A binder for this site on an XRE-family transcriptional regulator has to satisfy a largely basic surface that also exposes nonpolar atoms. Lysines and arginines surround a patch of proline, tyrosine, histidine and alanine, mostly on helices, with aspartates interrupting the positive charge.

Target sequence: MLDNRLVAPYFPPCHYLAMAGKSFRDRVLAEIKERNISKADLSRRSGVPYHAIDKFLKREGASTNADNARALANVLGLSVDDDQAYEELRELFYQLDEEQRKFLIASVRGLVG

Starting antibody Fv: VH: EVQLVESGGGLIQPGGSLRLSCAASGLTLSDSAISWVRQAPGKGLEWVSVIFDSGSTDYADSVKGRFTISRDNSKNTLYLQMNSLRAEDTAVYYCARSGEDSESWGQGTLVTVSS VL: DIQMTQSPSSLSASVGDRVTITCQASQDISNYLNWYQQKPGKAPKLLIYDSDELQTGVPSRFSGSGSGTDFTFTISSLQPEDIATYYCQQGYNERLTFGQGTRLEIK

Every structure, gain, loss and neutral effect described here came from computation, not measurement. H: and L: mark the antibody's heavy and light chains, unprefixed residues belong to the target, and numbering is sequential along each chain.

The starting design, the first lead, placed H:F52 against A40 and Y50, with H:D53 hydrogen-bonded to Y50 and the K39 backbone. L:Y32 covered P49 and A52, while H:D101 and L:D50 paired with R59 and K55, respectively.

Mutant 1 combined H:D101G in CDR-H3 with L:Y32S in CDR-L1 and was predicted to weaken binding greatly. H:D101 had formed a salt bridge with R59, and L:Y32 had added a hydrogen bond with N68 to its ring packing. Glycine has no charge and serine little reach, so both roles were probably lost, although no reliable complex emerged to show it.

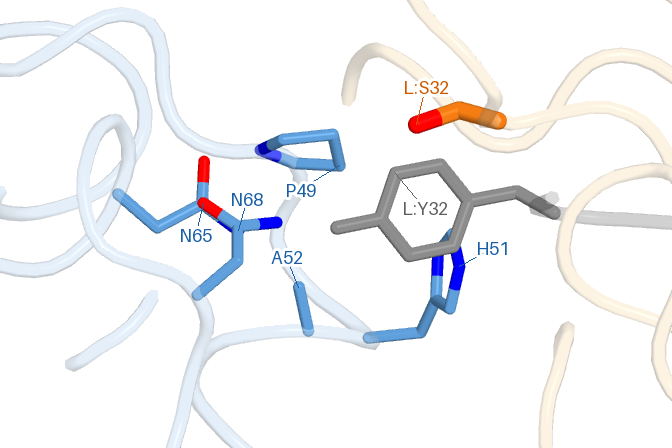
L:Y32S near P49, H51, A52, N65 and N68, with the old side chain gray, the new one orange and target residues blue. Each close-up shows one of several predicted models, with close polar atoms joined by dashes; only those that persist from model to model count as bonds in the text.

Mutant 2, the single CDR-H3 swap H:G99R, was disfavored by the calculation. Glycine had made no consistent contact, whereas arginine rested against H51. H:E100 gained a salt bridge with K58 but left K55 and approached the like-charged D54, and H:D101 stopped packing against R59. This rearrangement may have cost more than the arginine supplied.

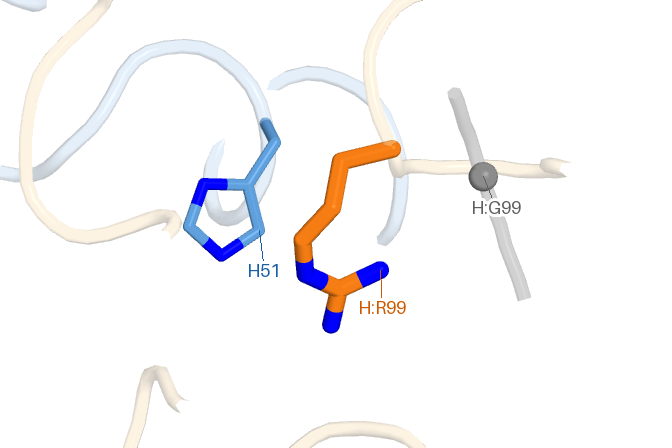
H:G99R beside H51, with the earlier binder superimposed on the new pose.

In mutant 3, H:S56I in CDR-H2 accompanied L:Y32S, and the modelled interaction got much weaker. H:S56 had only grazed A40, and the mutant's placement was too uncertain to assign new contacts. Both mutants carrying L:Y32S had fared badly, which cast suspicion on losing the ring, though neither isolated it.

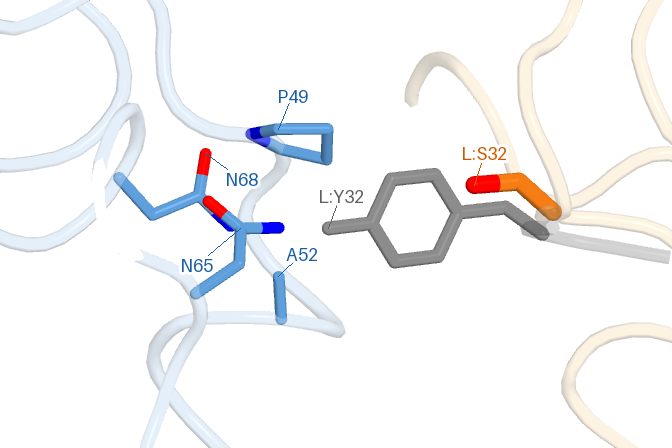
L:Y32S superimposed on the earlier design's pose, near P49, A52, N65 and N68.

Mutant 4 paired H:S54D in CDR-H2 with H:G99R and was predicted to strengthen binding. Where serine had brushed S38, A40 and D41, aspartate hydrogen-bonded to S38 and formed a salt bridge with R44. H:R99 now paired with the target's D54, despite lying near K58. H:S56 also gained a hydrogen bond to R44, and H:D101 a salt bridge with K58. Only H:S54D separated this mutant from mutant 2, so the aspartate made the difference when arginine was present, plausibly by anchoring CDR-H2. Both swaps entered the current lead.

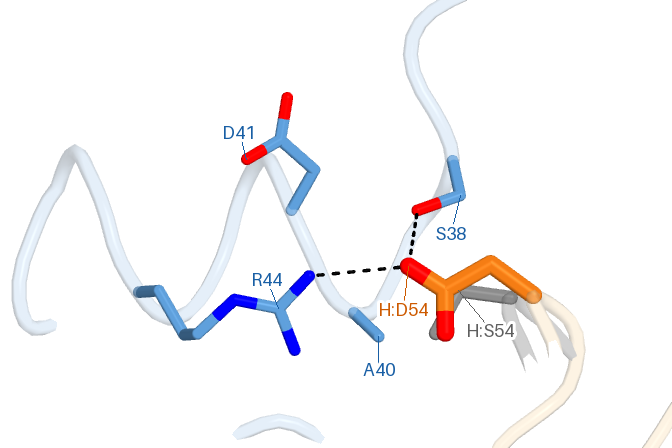
H:S54D among S38, A40, D41 and R44.

Mutant 5 changed neighboring CDR-H2 residues, H:F52Y and H:D53Q, and was strongly disfavored by the calculation. H:F52 had lain against A40 and Y50, while H:D53 had hydrogen-bonded to Y50 and the backbone of K39 and A40. No dependable pose was found. A short carboxylate suits backbone NH groups, so the longer, neutral glutamine may have fitted poorly, or the added hydroxyl may have crowded the ring's site.

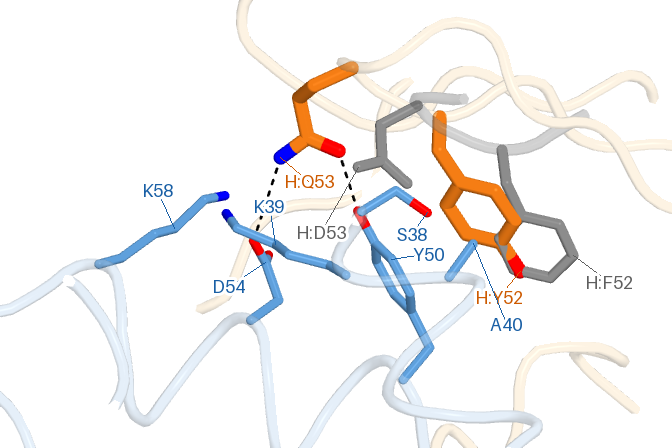
H:F52Y and H:D53Q near S38, K39, A40, Y50, D54 and K58.

Mutant 6, with H:D31V in CDR-H1 and H:D54V, was predicted to diminish binding sharply. H:D31 had bonded to K39 through its backbone, which valine could in principle still do. Valine could not reproduce the polar bonds of H:D54 to S38 and R44, making that the likelier cause, but the model settled on no trustworthy arrangement.

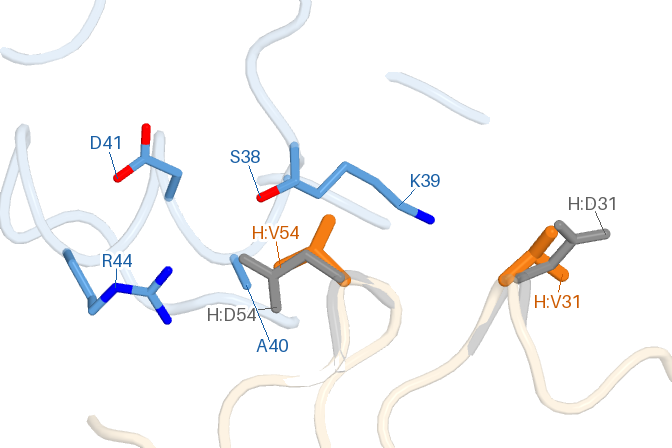
H:D31V and H:D54V superimposed on the earlier design's pose, near S38, K39, A40, D41 and R44.

With L:Y32M and the CDR-L2 swap L:D50Q in mutant 7, the modelled interaction got far weaker. Methionine touched H51 and A52 but gave up P49 and the N68 hydrogen bond. Glutamine still reached K55, with a neutral hydrogen bond replacing the salt bridge. L:Y92 moved against P49, apparently too little compensation, and H:D53 lost its packing on Y50.

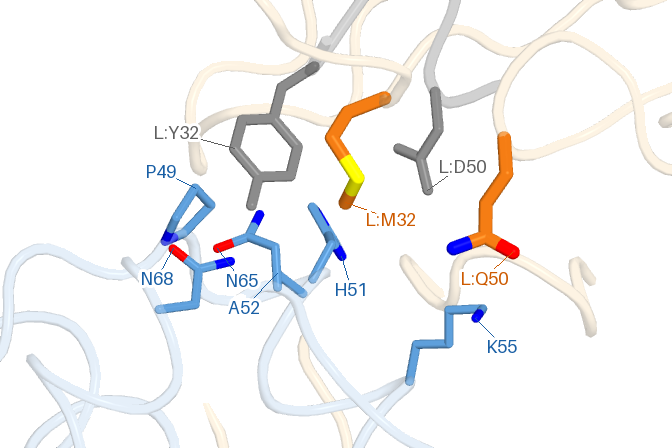
L:Y32M and L:D50Q with P49, H51, A52, K55, N65 and N68.

Mutant 8 carried H:D101E alone and left predicted binding essentially unchanged. Aspartate had paired with K58, whereas glutamate found no lasting partner. That salt bridge therefore seemed dispensable, at least while the loop kept its charge. The current lead stayed as it was.

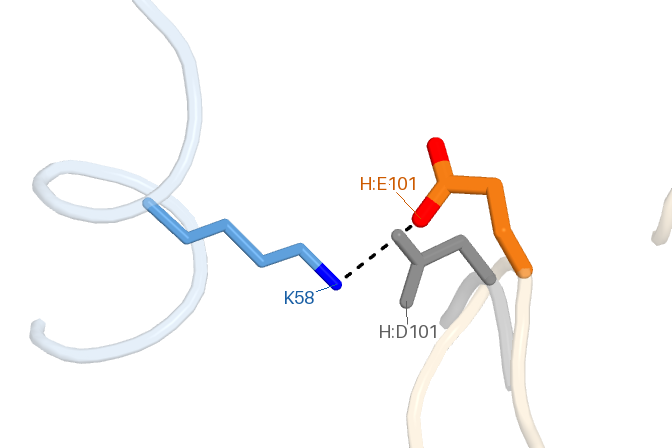
H:D101E near K58.

Mutant 9 introduced H:S102D in CDR-H3 and L:G91V in CDR-L3 and was predicted to boost binding. H:S102 had had no stable contact in the lead, and aspartate only skimmed K58. Valine kept glycine's faint contact with P49 and added one with H51. Elsewhere, H:E100 gained a backbone hydrogen bond to K58, framework residue L:Y49 packed against K55, and L:E53 formed a salt bridge with K55, while H:D101 released K58. The benefit may thus have come from better seating around these lysines. Both swaps were carried forward, their separate shares unknown.

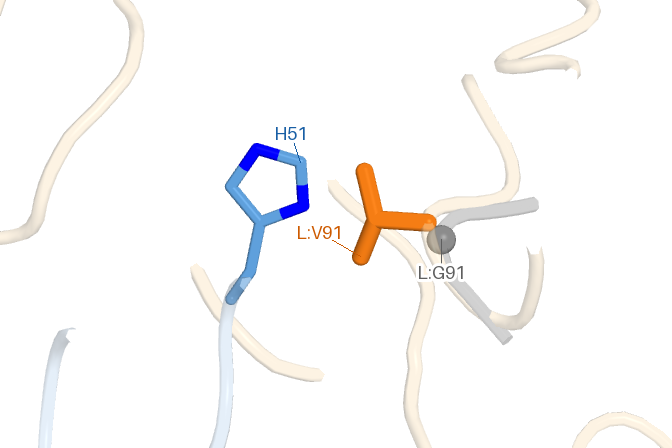
L:G91V beside H51.

Mutant 10, H:D53L with L:E94P in CDR-L3, was predicted to weaken binding severely and yielded no credible pose. Leucine could not make the hydrogen bonds of H:D53 to K39, A40 and Y50. Proline removed the carboxylate that had paired with R44 and would also constrain the loop. Either change could have sufficed.

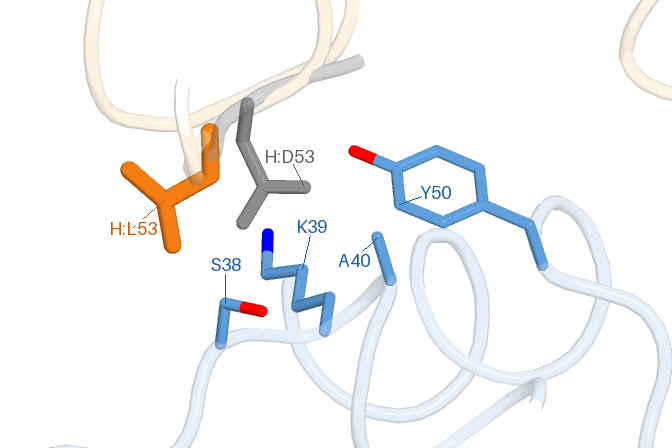
H:D53L near S38, K39, A40 and Y50.

Mutant 11 joined H:S32K in CDR-H1 to L:Y32H and was heavily disfavored by the calculation. Serine had lightly touched K39, Y50 and D54, whereas lysine only brushed Y50 and brought positive charge toward a basic surface. Histidine kept P49 but lost A52 and N68, suggesting that a smaller ring could not span the patch. H:A33 also lost its backbone hydrogen bond to Y50, and H:R99 shifted from K58 to H51.

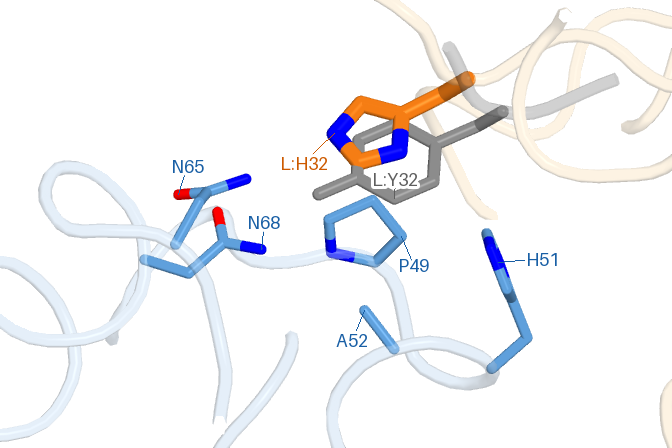
L:Y32H with P49, H51, A52, N65 and N68.

In mutant 12, the reversion H:D54S came with H:E100D in CDR-H3, and the modelled interaction got markedly weaker. Serine lost the bonds to S38 and R44, and the neighboring hydrogen bonds from H:D53 to the target backbone and from H:S56 to R44 went too. H:E100 had engaged K55, K58 and R59, but the shorter aspartate merely grazed K55. New K58 contacts from H:R99 and H:D101 evidently did not offset the losses in both loops.

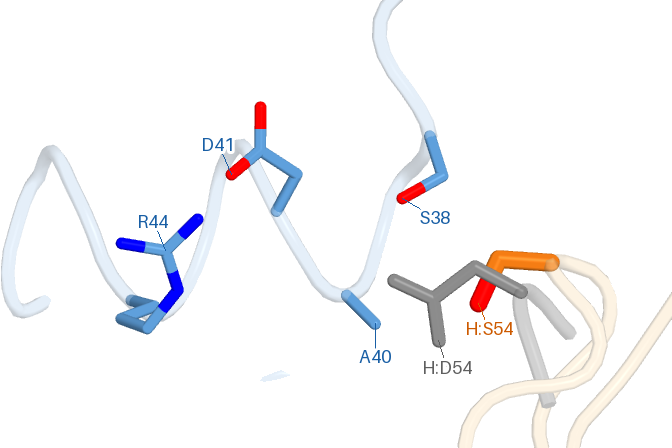
H:D54S among S38, A40, D41 and R44.

Mutant 13, H:D58Q alone in CDR-H2, was favored by the calculation. Neither side chain made a persistent contact with the target, so the contacts did not explain the gain. The swap joined the current lead.

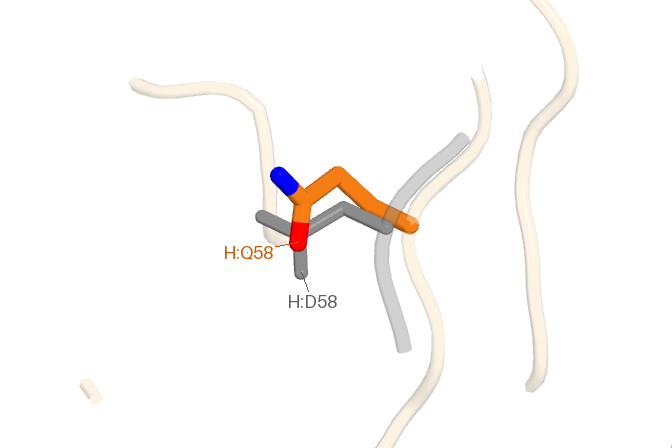
H:D58Q, with no target residue close enough to be drawn.

Mutant 14 combined H:D31N and H:F52H and was predicted to diminish binding. Asparagine kept the backbone bond to K39, and histidine still lay against A40 and Y50. However, H:D53 lost its hold on the target backbone and L:Y49 left K55. H:D102 gained a salt bridge with K58, but H:R99 also sat near that lysine's charge. A smaller, more polar ring may have supported CDR-H2 less well, though the lost charge at H:D31 could also have mattered.

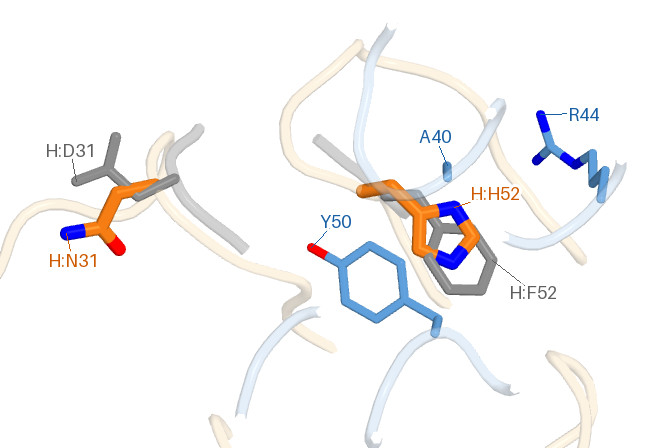
H:D31N and H:F52H, with A40, R44 and Y50.

Mutant 15, H:F52W with H:D54N, was predicted to weaken binding substantially. Tryptophan retained A40 and Y50 and extended to H51. Asparagine packed against A40 and hydrogen-bonded to D41, abandoning S38 and R44, while L:Y49 and L:E53 both released K55. The extra ring contact apparently could not cover the lost charge pairs, and the bulk may itself have shifted the fit.

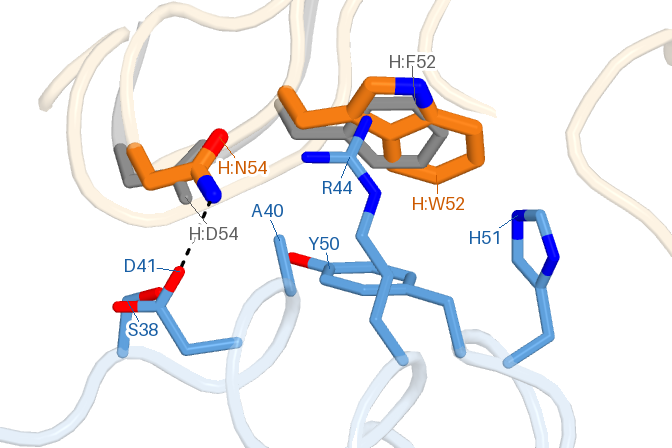
H:F52W and H:D54N with S38, A40, D41, R44, Y50 and H51.

For mutant 16, carrying H:D31Q and H:R99W, the modelled interaction got weaker. Glutamine lost the backbone bond to K39. Arginine had paired with the target's D54 and packed against K58, whereas tryptophan only skimmed H51 and D54. H:A33 and H:E100 lost their backbone hydrogen bonds, and H:E100 left K55, although H:D101 paired with R59. In this setting, the arginine's salt bridge may have been worth its closeness to the positive K39.

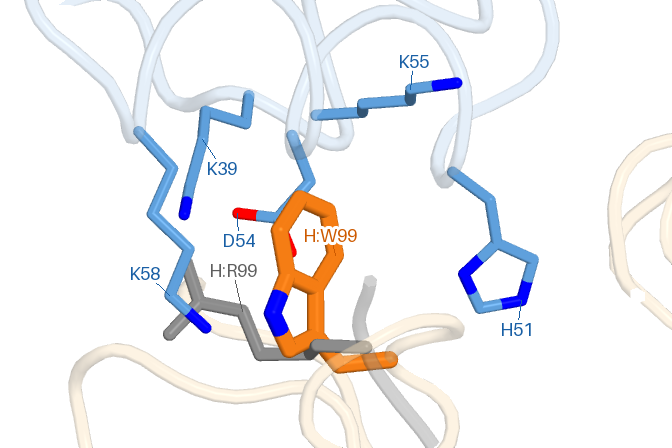
H:R99W among K39, H51, D54, K55 and K58.

Mutant 17, H:D102S with L:V91E, was disfavored by the calculation. Serine lost the faint K58 contact. Glutamate lay against H51, as valine did in the current lead, but found no charge partner. The H:E100 bond to K58 and the L:E53 pairing with K55, both gained in mutant 9, disappeared, again linking this pair of positions to the fit around the lysines.

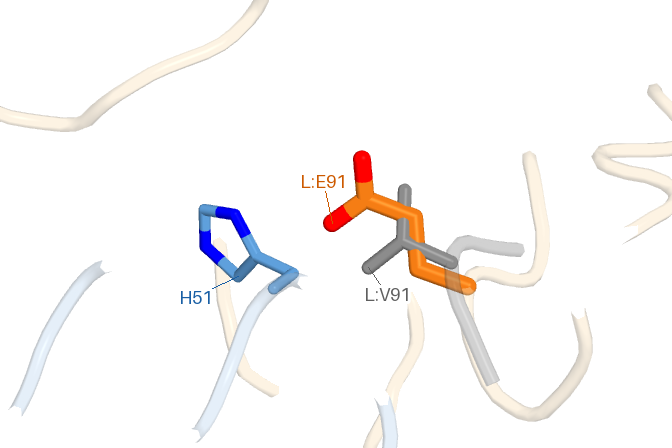
L:V91E beside H51.

The best design overall was mutant 13, carrying H:S54D, H:D58Q, H:G99R, H:S102D and L:G91V. It was predicted to bind far more strongly than the starting antibody, with a confidently modelled interface.

Final antibody Fv: VH: EVQLVESGGGLIQPGGSLRLSCAASGLTLSDSAISWVRQAPGKGLEWVSVIFDDGSTQYADSVKGRFTISRDNSKNTLYLQMNSLRAEDTAVYYCARSREDDESWGQGTLVTVSS VL: DIQMTQSPSSLSASVGDRVTITCQASQDISNYLNWYQQKPGKAPKLLIYDSDELQTGVPSRFSGSGSGTDFTFTISSLQPEDIATYYCQQVYNERLTFGQGTRLEIK

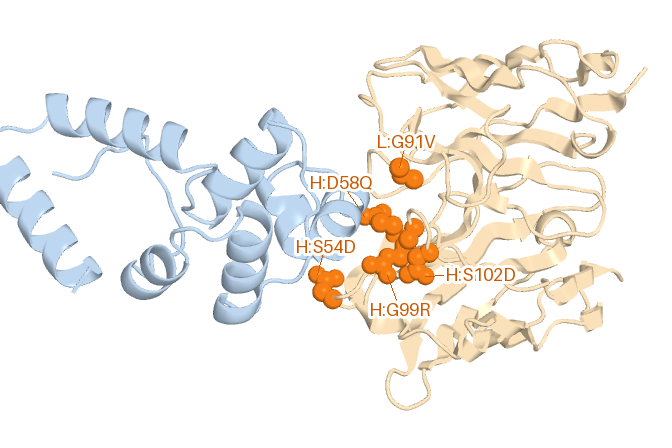
The final complex, with the target pale blue, the binder pale orange and side chains changed from the start shown as orange spheres.

The predictions favored a binder that surrounded the target's nonpolar patch with well-placed carboxylates. In CDR-H2, that meant phenylalanine at H:F52 against A40 and Y50, aspartate at H:D53 for Y50 and the K39 and A40 backbone, and aspartate at H:D54 for S38 and R44. L:E94 also paired with R44. On the other side, the long acid H:E100 engaged K55, K58 and R59, while L:D50 and L:E53 paired with K55. L:Y32 supplied a ring for P49 and A52 and a hydrogen bond for N68, and nonpolar L:V91 and L:L96 met H51. Arginine at H:R99 could reach the target's D54, but was favored only in company with H:D54. H:D101 tolerated a longer acid, and neutral H:Q58 was preferred for reasons unresolved.

The calculations argued against neutralizing the CDR-H2 aspartates H:D53 and H:D54 or the light-chain acids L:D50 and L:E94, shortening H:E100, replacing H:F52 or L:Y32, or adding positive charge without an acidic partner. Most of those warnings came from paired swaps, so they are firmer for the combinations than for any single residue.